Scientist: This site mixes greasy side chains with acidic and polar ones, so a binder has to cover the former without leaving the latter buried and unpaired. The target is an archaeal PEP-utilising enzyme mobile domain-containing protein, and the design is a 67-residue minibinder.

The target sequence is: MKANKIIQSGMCVCPGTARGFIRFFRQNERYGKEDIVVMESWLTQQVMAAKGAGALLSKTGGLTSHASIIARELQIPAIVSVDIQSLEKSQEVIVEAEEEQITIL

The starting binder is: DSDRERRIVEAIRRIIRRYIRSDDFNEEEFEREMEKLRRPNQRAYDRYARREGRRRRRRRRRRRRRR

Computed backbone of the complex, before any changes:
């Protein structure tokens, strides 16, 4: 019997819920609603490039950053300052941004 | 005071939307325009950014009861 792992981490910068698969951010890739994009740096250019993603998770960042404001205008669920060490490529997760919770399925 | 904050909010959103929607408004121009707005209005700008983030955050208190 396998229990889902729950990561309670980070700060919600844009509310919403998304279910999808972990992908780590790379330049020149396109993302869709099935992608939960993980970033090591919370930068305006990266958030713009991840437009279309189901949700964004970032190791760094804060409520007042320009990247957070952009995420809100794009209406992409996002949590920043997340402990991303236990996230791995292709894991299926549920992101509940308002709960600041990531459930690994 | 309240009117000034409202005008700053509107300006921030205009600049952000321009960056999001325009092919000819790059990141360098975006950061320059934001700094022009923020520098003379730093306290109001920072208050807006904190308040906007807080209004969008909701935490369920049930998490504390699970333990």
């Amino acid at each position: 019997m396998k229990a889902n792992k729950i990561i309670q981490s980070g700060m919600c910068v844009c509310p919403g819920t998304a279910r999808g698969f972990i992908r780590f951010f790379r330049q020149n890739e396109r993302y869709g609603k099935e992608d939960i994009v993980v970033m090591e740096s919370w930068l305006t250019q990266q958030v713009m490039a991840a437009k279309g993603a189901g949700a964004l998770l970032s190791k760094t960042g804060g409520l007042t950053s320009h990247a957070s404001i952009i995420a809100r205008e794009l209406q992409i669920p996002a949590i920043v300052s997340v402990d991303i060490q236990s996230l791995e490529k292709s894991q299926e997760v549920i992101v509940e941004a308002e709960e600041e919770q990531i459930t690994i399925l | 005071d309240s009117d000034r904050e409202r005008r700053i909010v509107e300006a921030i959103r205009r600049i952000i939307r321009r960056y999001i929607r325009s092919d000819d408004f790059n990141e360098e121009e975006f950061e320059r325009e934001m700094e022009k707005l923020r520098r003379p209005n730093q306290r109001a700008y920072d208050r807006y950014a904190r308040r906007e983030g807080r209004r969008r955050r909701r935490r369920r208190r049930r998490r504390r009861r699970r333990r």

Colleague: All structures and binding effects here are computed estimates, untested by experiment.

Scientist: Is the Y48W candidate predicted to weaken or strengthen the binder's association with the target?

Colleague: Neither, so the starting design remains the running best. In binder helix 3, Tyr48 has no consistent partner, while the larger tryptophan reaches target Ile69. That added hydrophobic contact brings no evident benefit.

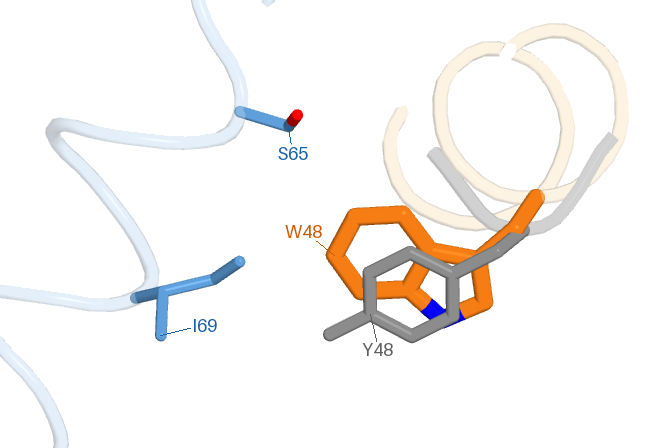
Y48W near target Ser65 and Ile69, with the old binder overlaid on the new pose, the old side chain gray, the new one orange and target residues blue. The close-ups each come from a single predicted structure, whose polar contacts are dashed; the text follows the consensus of the predictions, so the two can differ.

Scientist: Is predicted binding worse or better with I16A+G53Y?

Colleague: Better, and both mutations carry forward. In binder helix 1, Ile16 lies against target Ile69, Ile70 and Glu73; alanine keeps only Glu73. In helix 3, tyrosine replaces a glycine that scarcely reaches the target, and covers target Met11 and Leu63. The binder repositions, bringing its Ile12 against target Ile69. The ring may supply useful hydrophobic burial, but neither mutation is tested alone.

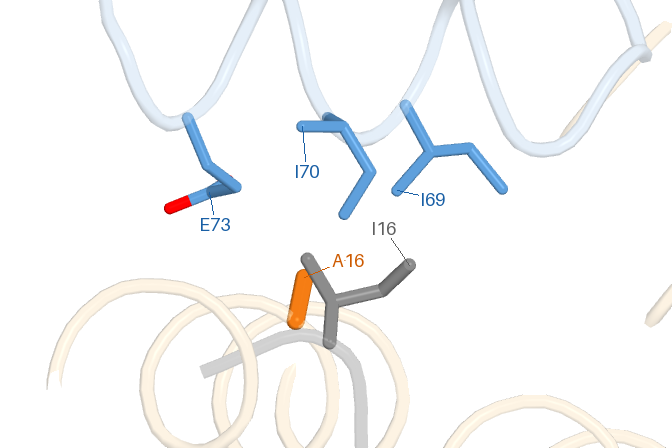
I16A beside target Ile69, Ile70 and Glu73.

Scientist: Is the computed effect of R17N+I20Q on affinity positive, negative, or null?

Colleague: Strongly negative, so both are dropped. In binder helix 1, Arg17 only grazes target Glu73, but Ile20 nestles among target Met48, Ile70, Glu73 and Leu74. The candidate cannot be placed reliably, leaving its contacts unknown. A polar amide probably suits that largely greasy patch poorly, though losing the arginine may also matter.

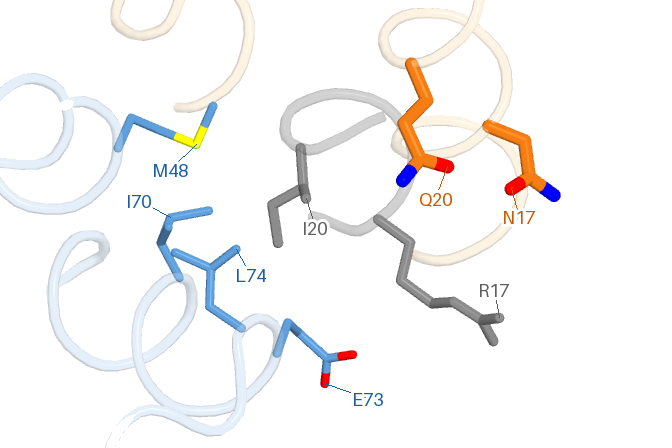
R17N+I20Q overlaid on the earlier pose, with target Met48, Ile70, Glu73 and Leu74.

Scientist: Does Y19H+R56Y weaken or strengthen the modelled association?

Colleague: It strengthens it, giving a new running best. Binder Arg56, in helix 3, hydrogen-bonds to the backbone of target Cys12 and Val13 but sits near the similarly charged target Arg72. Tyrosine lies along target Cys12 through Pro15 and hydrogen-bonds to the Val13 backbone and Arg72, plausibly turning repulsion into attraction. In helix 1, histidine gives up binder Tyr19's contacts with target Thr44, Met48 and Ile70, while the binder's loop residue Phe25 picks up Thr44 and Met48. The mutations' contributions cannot be separated.

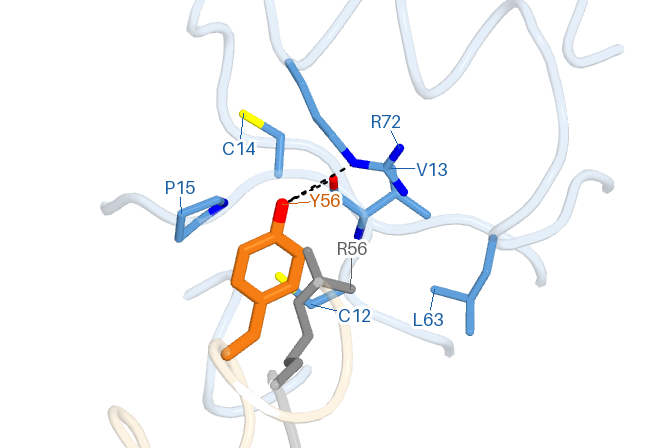
R56Y with target Cys12, Val13, Cys14, Pro15, Leu63 and Arg72.

Scientist: Is binding expected to be worse or better with F25M+Y56Q?

Colleague: Far worse, and the running best stands. Binder Phe25 rests on target Thr44, Met48 and Ile70, where methionine finds no lasting hold. Binder Gln56 retains only target Pro15, and salt bridges from binder Arg59 and Arg60 to target Glu98 and Glu100 disappear. Flexible chains seem poor substitutes for broad rings at one or both positions.

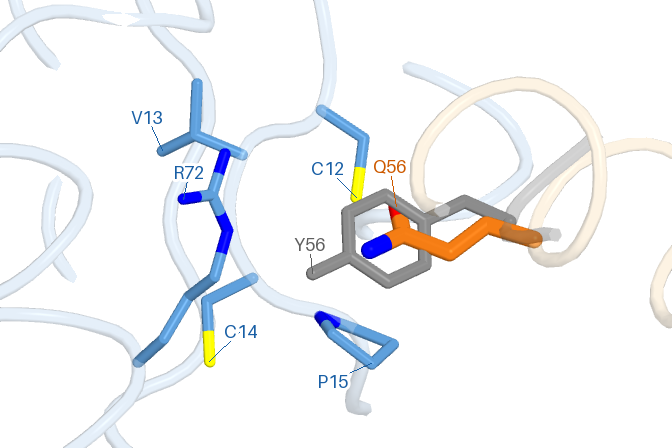
Y56Q with target Cys12, Val13, Cys14, Pro15 and Arg72.

Scientist: Is the predicted effect of E27S on affinity positive, negative, or null?

Colleague: Essentially null, so it is not kept. Binder Glu27, in helix 2, hydrogen-bonds to target Thr44, whereas the shorter serine only brushes Thr44 and Gln45. Some helix 3 contacts also lapse. The hydrogen bond appears dispensable, perhaps because water can replace it.

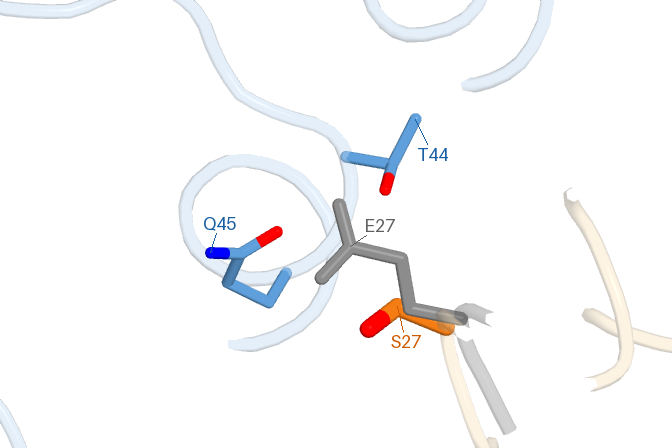
E27S beside target Thr44 and Gln45.

Scientist: Does E27L weaken or strengthen the computed association?

Colleague: It does neither, and binder Glu27 stays. Leucine trades the hydrogen bond to target Thr44 for nonpolar contact with it, and binder Tyr56 loses its bond to target Arg72. This position seems not to require a charge.

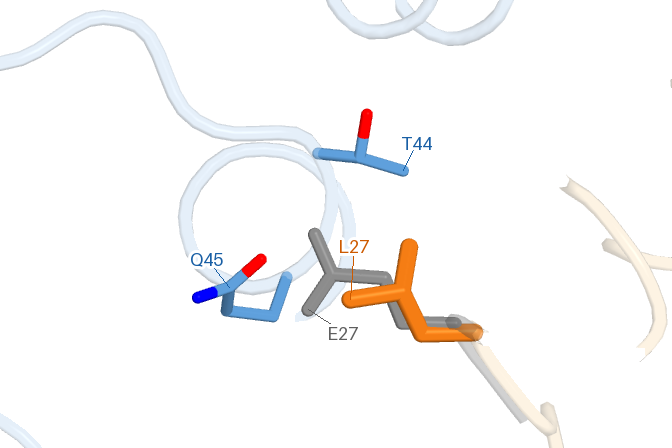
E27L beside target Thr44 and Gln45.

Scientist: Is modelled binding worse or better with I20L+Y56H?

Colleague: Far worse, so neither is retained. No trustworthy arrangement of the complex emerges. Leucine is as greasy as binder Ile20 but branches differently, which could spoil the fit around target Ile70 and Leu74. Histidine is shorter than binder Tyr56 and may not reach its partners, target Cys12 through Pro15 and Arg72. Either mutation could be responsible.

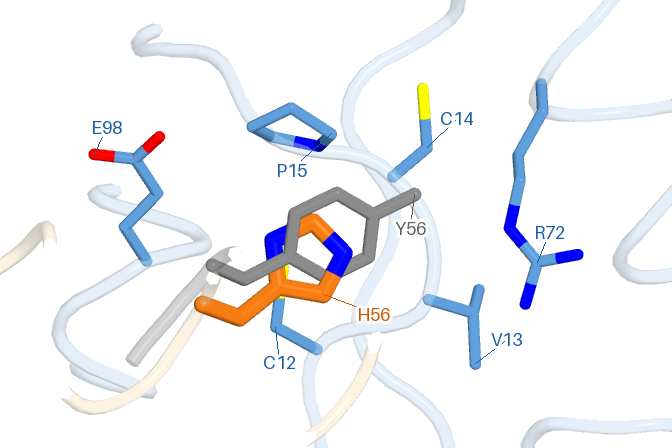
Y56H with target Cys12, Val13, Cys14, Pro15, Arg72 and Glu98.

Scientist: Is the expected effect of F25Y on affinity positive, negative, or null?

Colleague: Negative, so binder Phe25 stays. Phenylalanine meets target Thr44, Met48 and Ile70, but tyrosine keeps only Met48, and binder Arg13 and Ala16 lose their packing against target Glu73. The sole chemical addition is a hydroxyl, which may be too bulky or too costly to bury here.

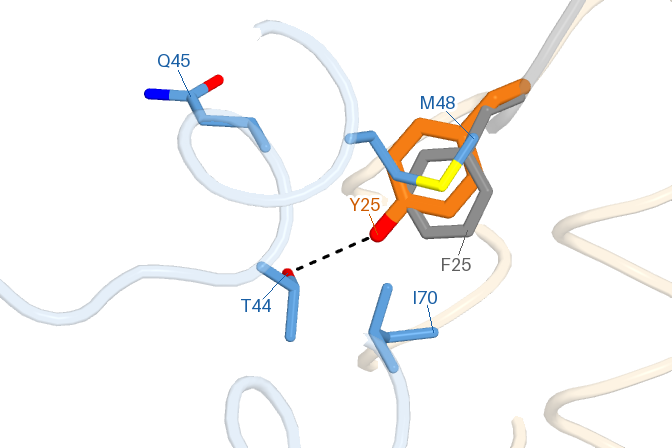
F25Y among target Thr44, Gln45, Met48 and Ile70.

Scientist: Is F25L+R60G predicted to weaken or strengthen the association?

Colleague: To weaken it, and both are discarded. Binder Leu25 likewise holds only target Met48. In helix 3, binder Arg60 lies along target Glu98 and Glu99 and pairs with Glu100; glycine hardly reaches that acidic stretch and tends to destabilize helices. The cost could come from either position.

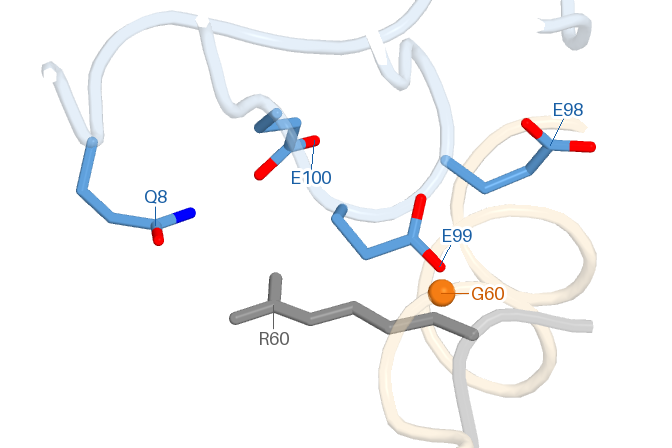
R60G near target Gln8, Glu98, Glu99 and Glu100.

Scientist: Is computed binding worse or better with R13D?

Colleague: Worse, so the arginine remains. Binder Arg13, in helix 1, leans on target Glu73 and forms a salt bridge with it. Aspartate instead puts negative charge beside negative charge. That reversal is the likely cause, though some helix 3 contacts fade too.

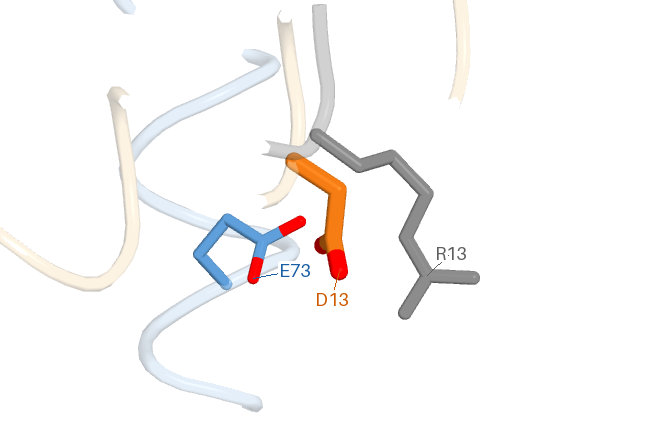
R13D beside target Glu73.

Scientist: Is the modelled effect of A16V on affinity positive, negative, or null?

Colleague: About null, leaving binder Ala16 in place. Valine keeps target Glu73 and adds Ile70, but contacts elsewhere go, including binder Tyr53's hydrogen bond to target Glu100. There seems to be room for a slightly larger side chain, without net reward.

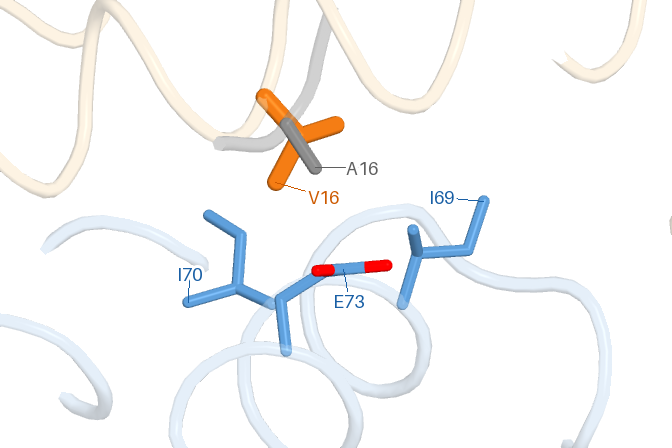
A16V beside target Ile69, Ile70 and Glu73.

Scientist: Does I20K weaken or strengthen the predicted association?

Colleague: It weakens it greatly and is dropped. Of binder Ile20's partners, lysine keeps only target Leu74, while its backbone hydrogen-bonds to target Lys51. The binder moves, its Phe25 and Glu27 losing target Thr44 and its Phe30 losing target His66. A charge on this hydrophobic patch apparently unsettles the neighboring interface too.

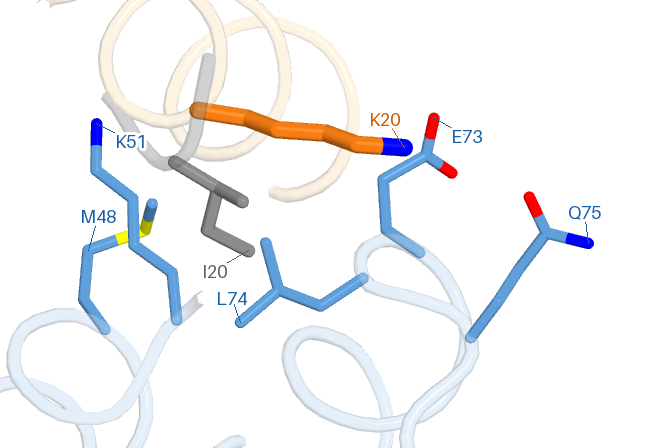
I20K with target Met48, Lys51, Glu73, Leu74 and Gln75, the old binder overlaid on the new pose.

Scientist: Is binding expected to be worse or better with I20F?

Colleague: Far worse, so binder Ile20 stays. With no dependable placement, there are no new contacts to read. Since phenylalanine is also hydrophobic, I infer that the space among target Met48, Ile70, Glu73 and Leu74 selects for size and shape as well.

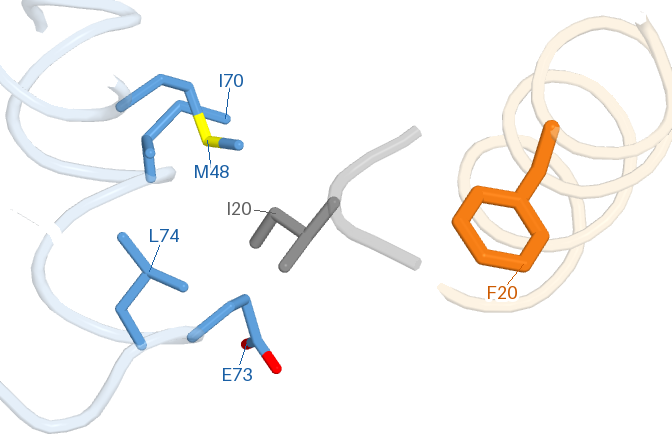
I20F overlaid on the earlier pose, with target Met48, Ile70, Glu73 and Leu74.

Scientist: Is the computed effect of E27A on affinity positive, negative, or null?

Colleague: Roughly null, and the running best is unchanged. Alanine touches target Gln45, while binder Glu31 takes over hydrogen bonding to target Thr44. That substitute may help, though serine and leucine already suggest a tolerant position.

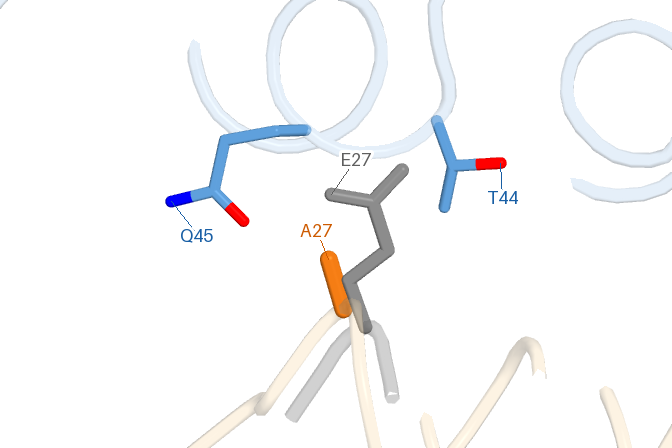
E27A beside target Thr44 and Gln45.

Scientist: On the present running best, does Y48W weaken or strengthen the modelled association?

Colleague: It strengthens it and carries forward. Binder Tyr48 only skims target Arg72, whereas tryptophan settles against it, and a broad indole is a good partner for arginine. Binder Tyr45 also switches its hydrogen bond from target His66 to Arg72. The same mutation makes no clear difference in the starting design, so its value seems to depend on the intervening mutations.

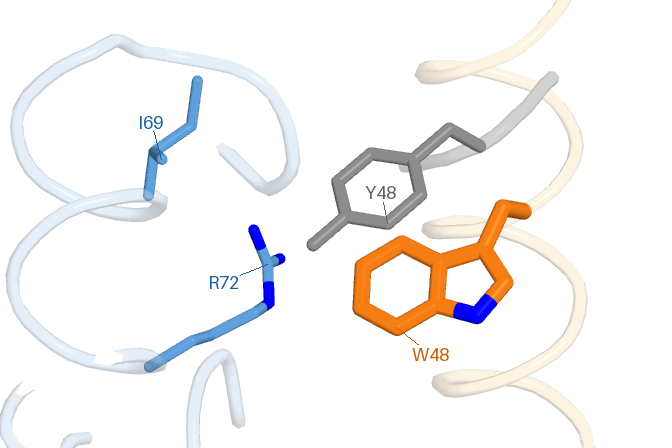
Y48W near target Ile69 and Arg72.

Scientist: Is predicted binding worse or better with E27S+F30Y?

Colleague: Neither; it is about unchanged, and the pair is not adopted. In binder helix 2, Tyr30 keeps phenylalanine's contacts with target Thr44, His66 and Ile70 and adds a hydrogen bond to the His66 backbone. Binder Ser27 touches target Thr44 and Gln45 but loses the bond to Thr44. The effects could be small or could cancel.

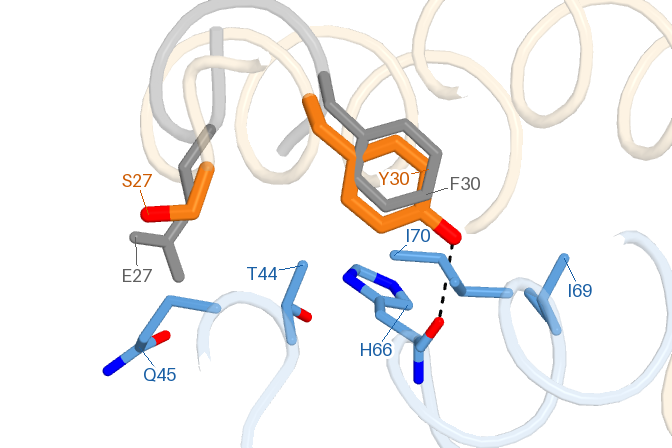
E27S+F30Y with target Thr44, Gln45, His66, Ile69 and Ile70.

Scientist: Is the expected effect of A49Q on affinity positive, negative, or null?

Colleague: Strongly positive, making this the running best. Binder Ala49, in helix 3, has only glancing contact with target Leu63, Thr64 and Arg72. Glutamine is long enough to lie against Thr64 and hydrogen-bond to it. The binder reseats, its Trp48 gaining target Thr64 and Ile69 while its Tyr45 gives up target Ile69 and the bond to Arg72. The benefit probably reflects both the polar pairing and this rearrangement.

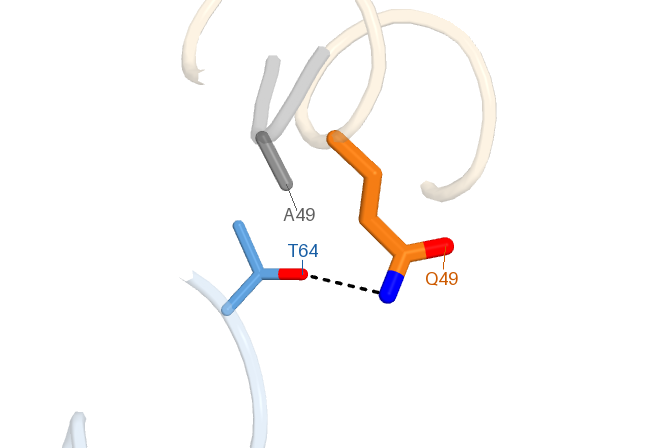
A49Q beside target Thr64, the old binder overlaid on the new pose.

Scientist: Does F30Y alone weaken or strengthen the computed association?

Colleague: It weakens it, so binder Phe30 stays. Tyrosine again keeps the ring's contacts and bonds to the backbone of target His66, but binder Trp48 loses target Ile69. That loss may outweigh the new bond. The earlier neutral pairing has binder Ser27 and Ala49, so the hydroxyl's cost may depend on context.

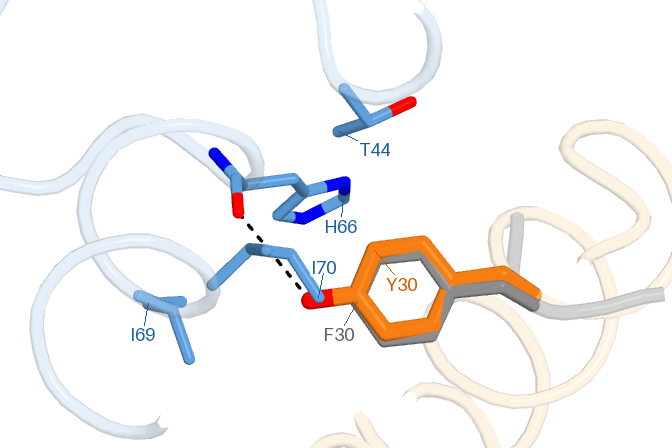
F30Y with target Thr44, His66, Ile69 and Ile70.

Scientist: Which design is best overall?

Colleague: The one carrying I16A+Y19H+Y48W+A49Q+G53Y+R56Y. It is predicted to bind far better than the start, with a confidently modelled interface.

Its sequence is: DSDRERRIVEAIRRIARRHIRSDDFNEEEFEREMEKLRRPNQRAYDRWQRREYRRYRRRRRRRRRRR

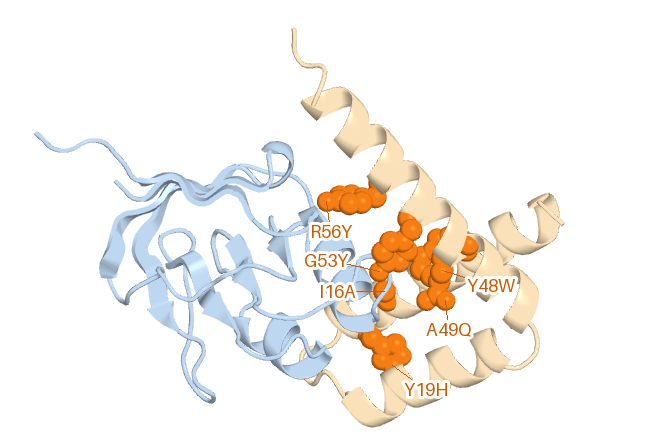
The final complex, with the target pale blue, the binder pale orange and side chains that differ from the start as orange spheres.

Scientist: What does this target want from a binder?

Colleague: The predictions favor a closely fitted hydrophobic center: binder Ile20 against target Met48, Ile70 and Leu74, binder Phe25 on target Thr44 and Met48, and binder Phe30 on target Thr44, His66 and Ile70. Beside it, they favor a positive charge, binder Arg13, facing target Glu73.

Along binder helix 3, they favor a hydrogen-bonding Gln49 at target Thr64 and a large aromatic Trp48 over target Thr64 and Ile69. Binder Tyr53 and Tyr56 both end up on target Met11 and Leu63, with Tyr56 now bonding to target Glu100, although each arrives with another mutation and its own share is uncertain. Binder position 27 is permissive, and position 16 accepts alanine or valine.

On the binder, the predictions argue against lysine or a bulky ring at 20, an acid at 13, and a hydroxyl on the ring at 25 or, in the final design, at 30.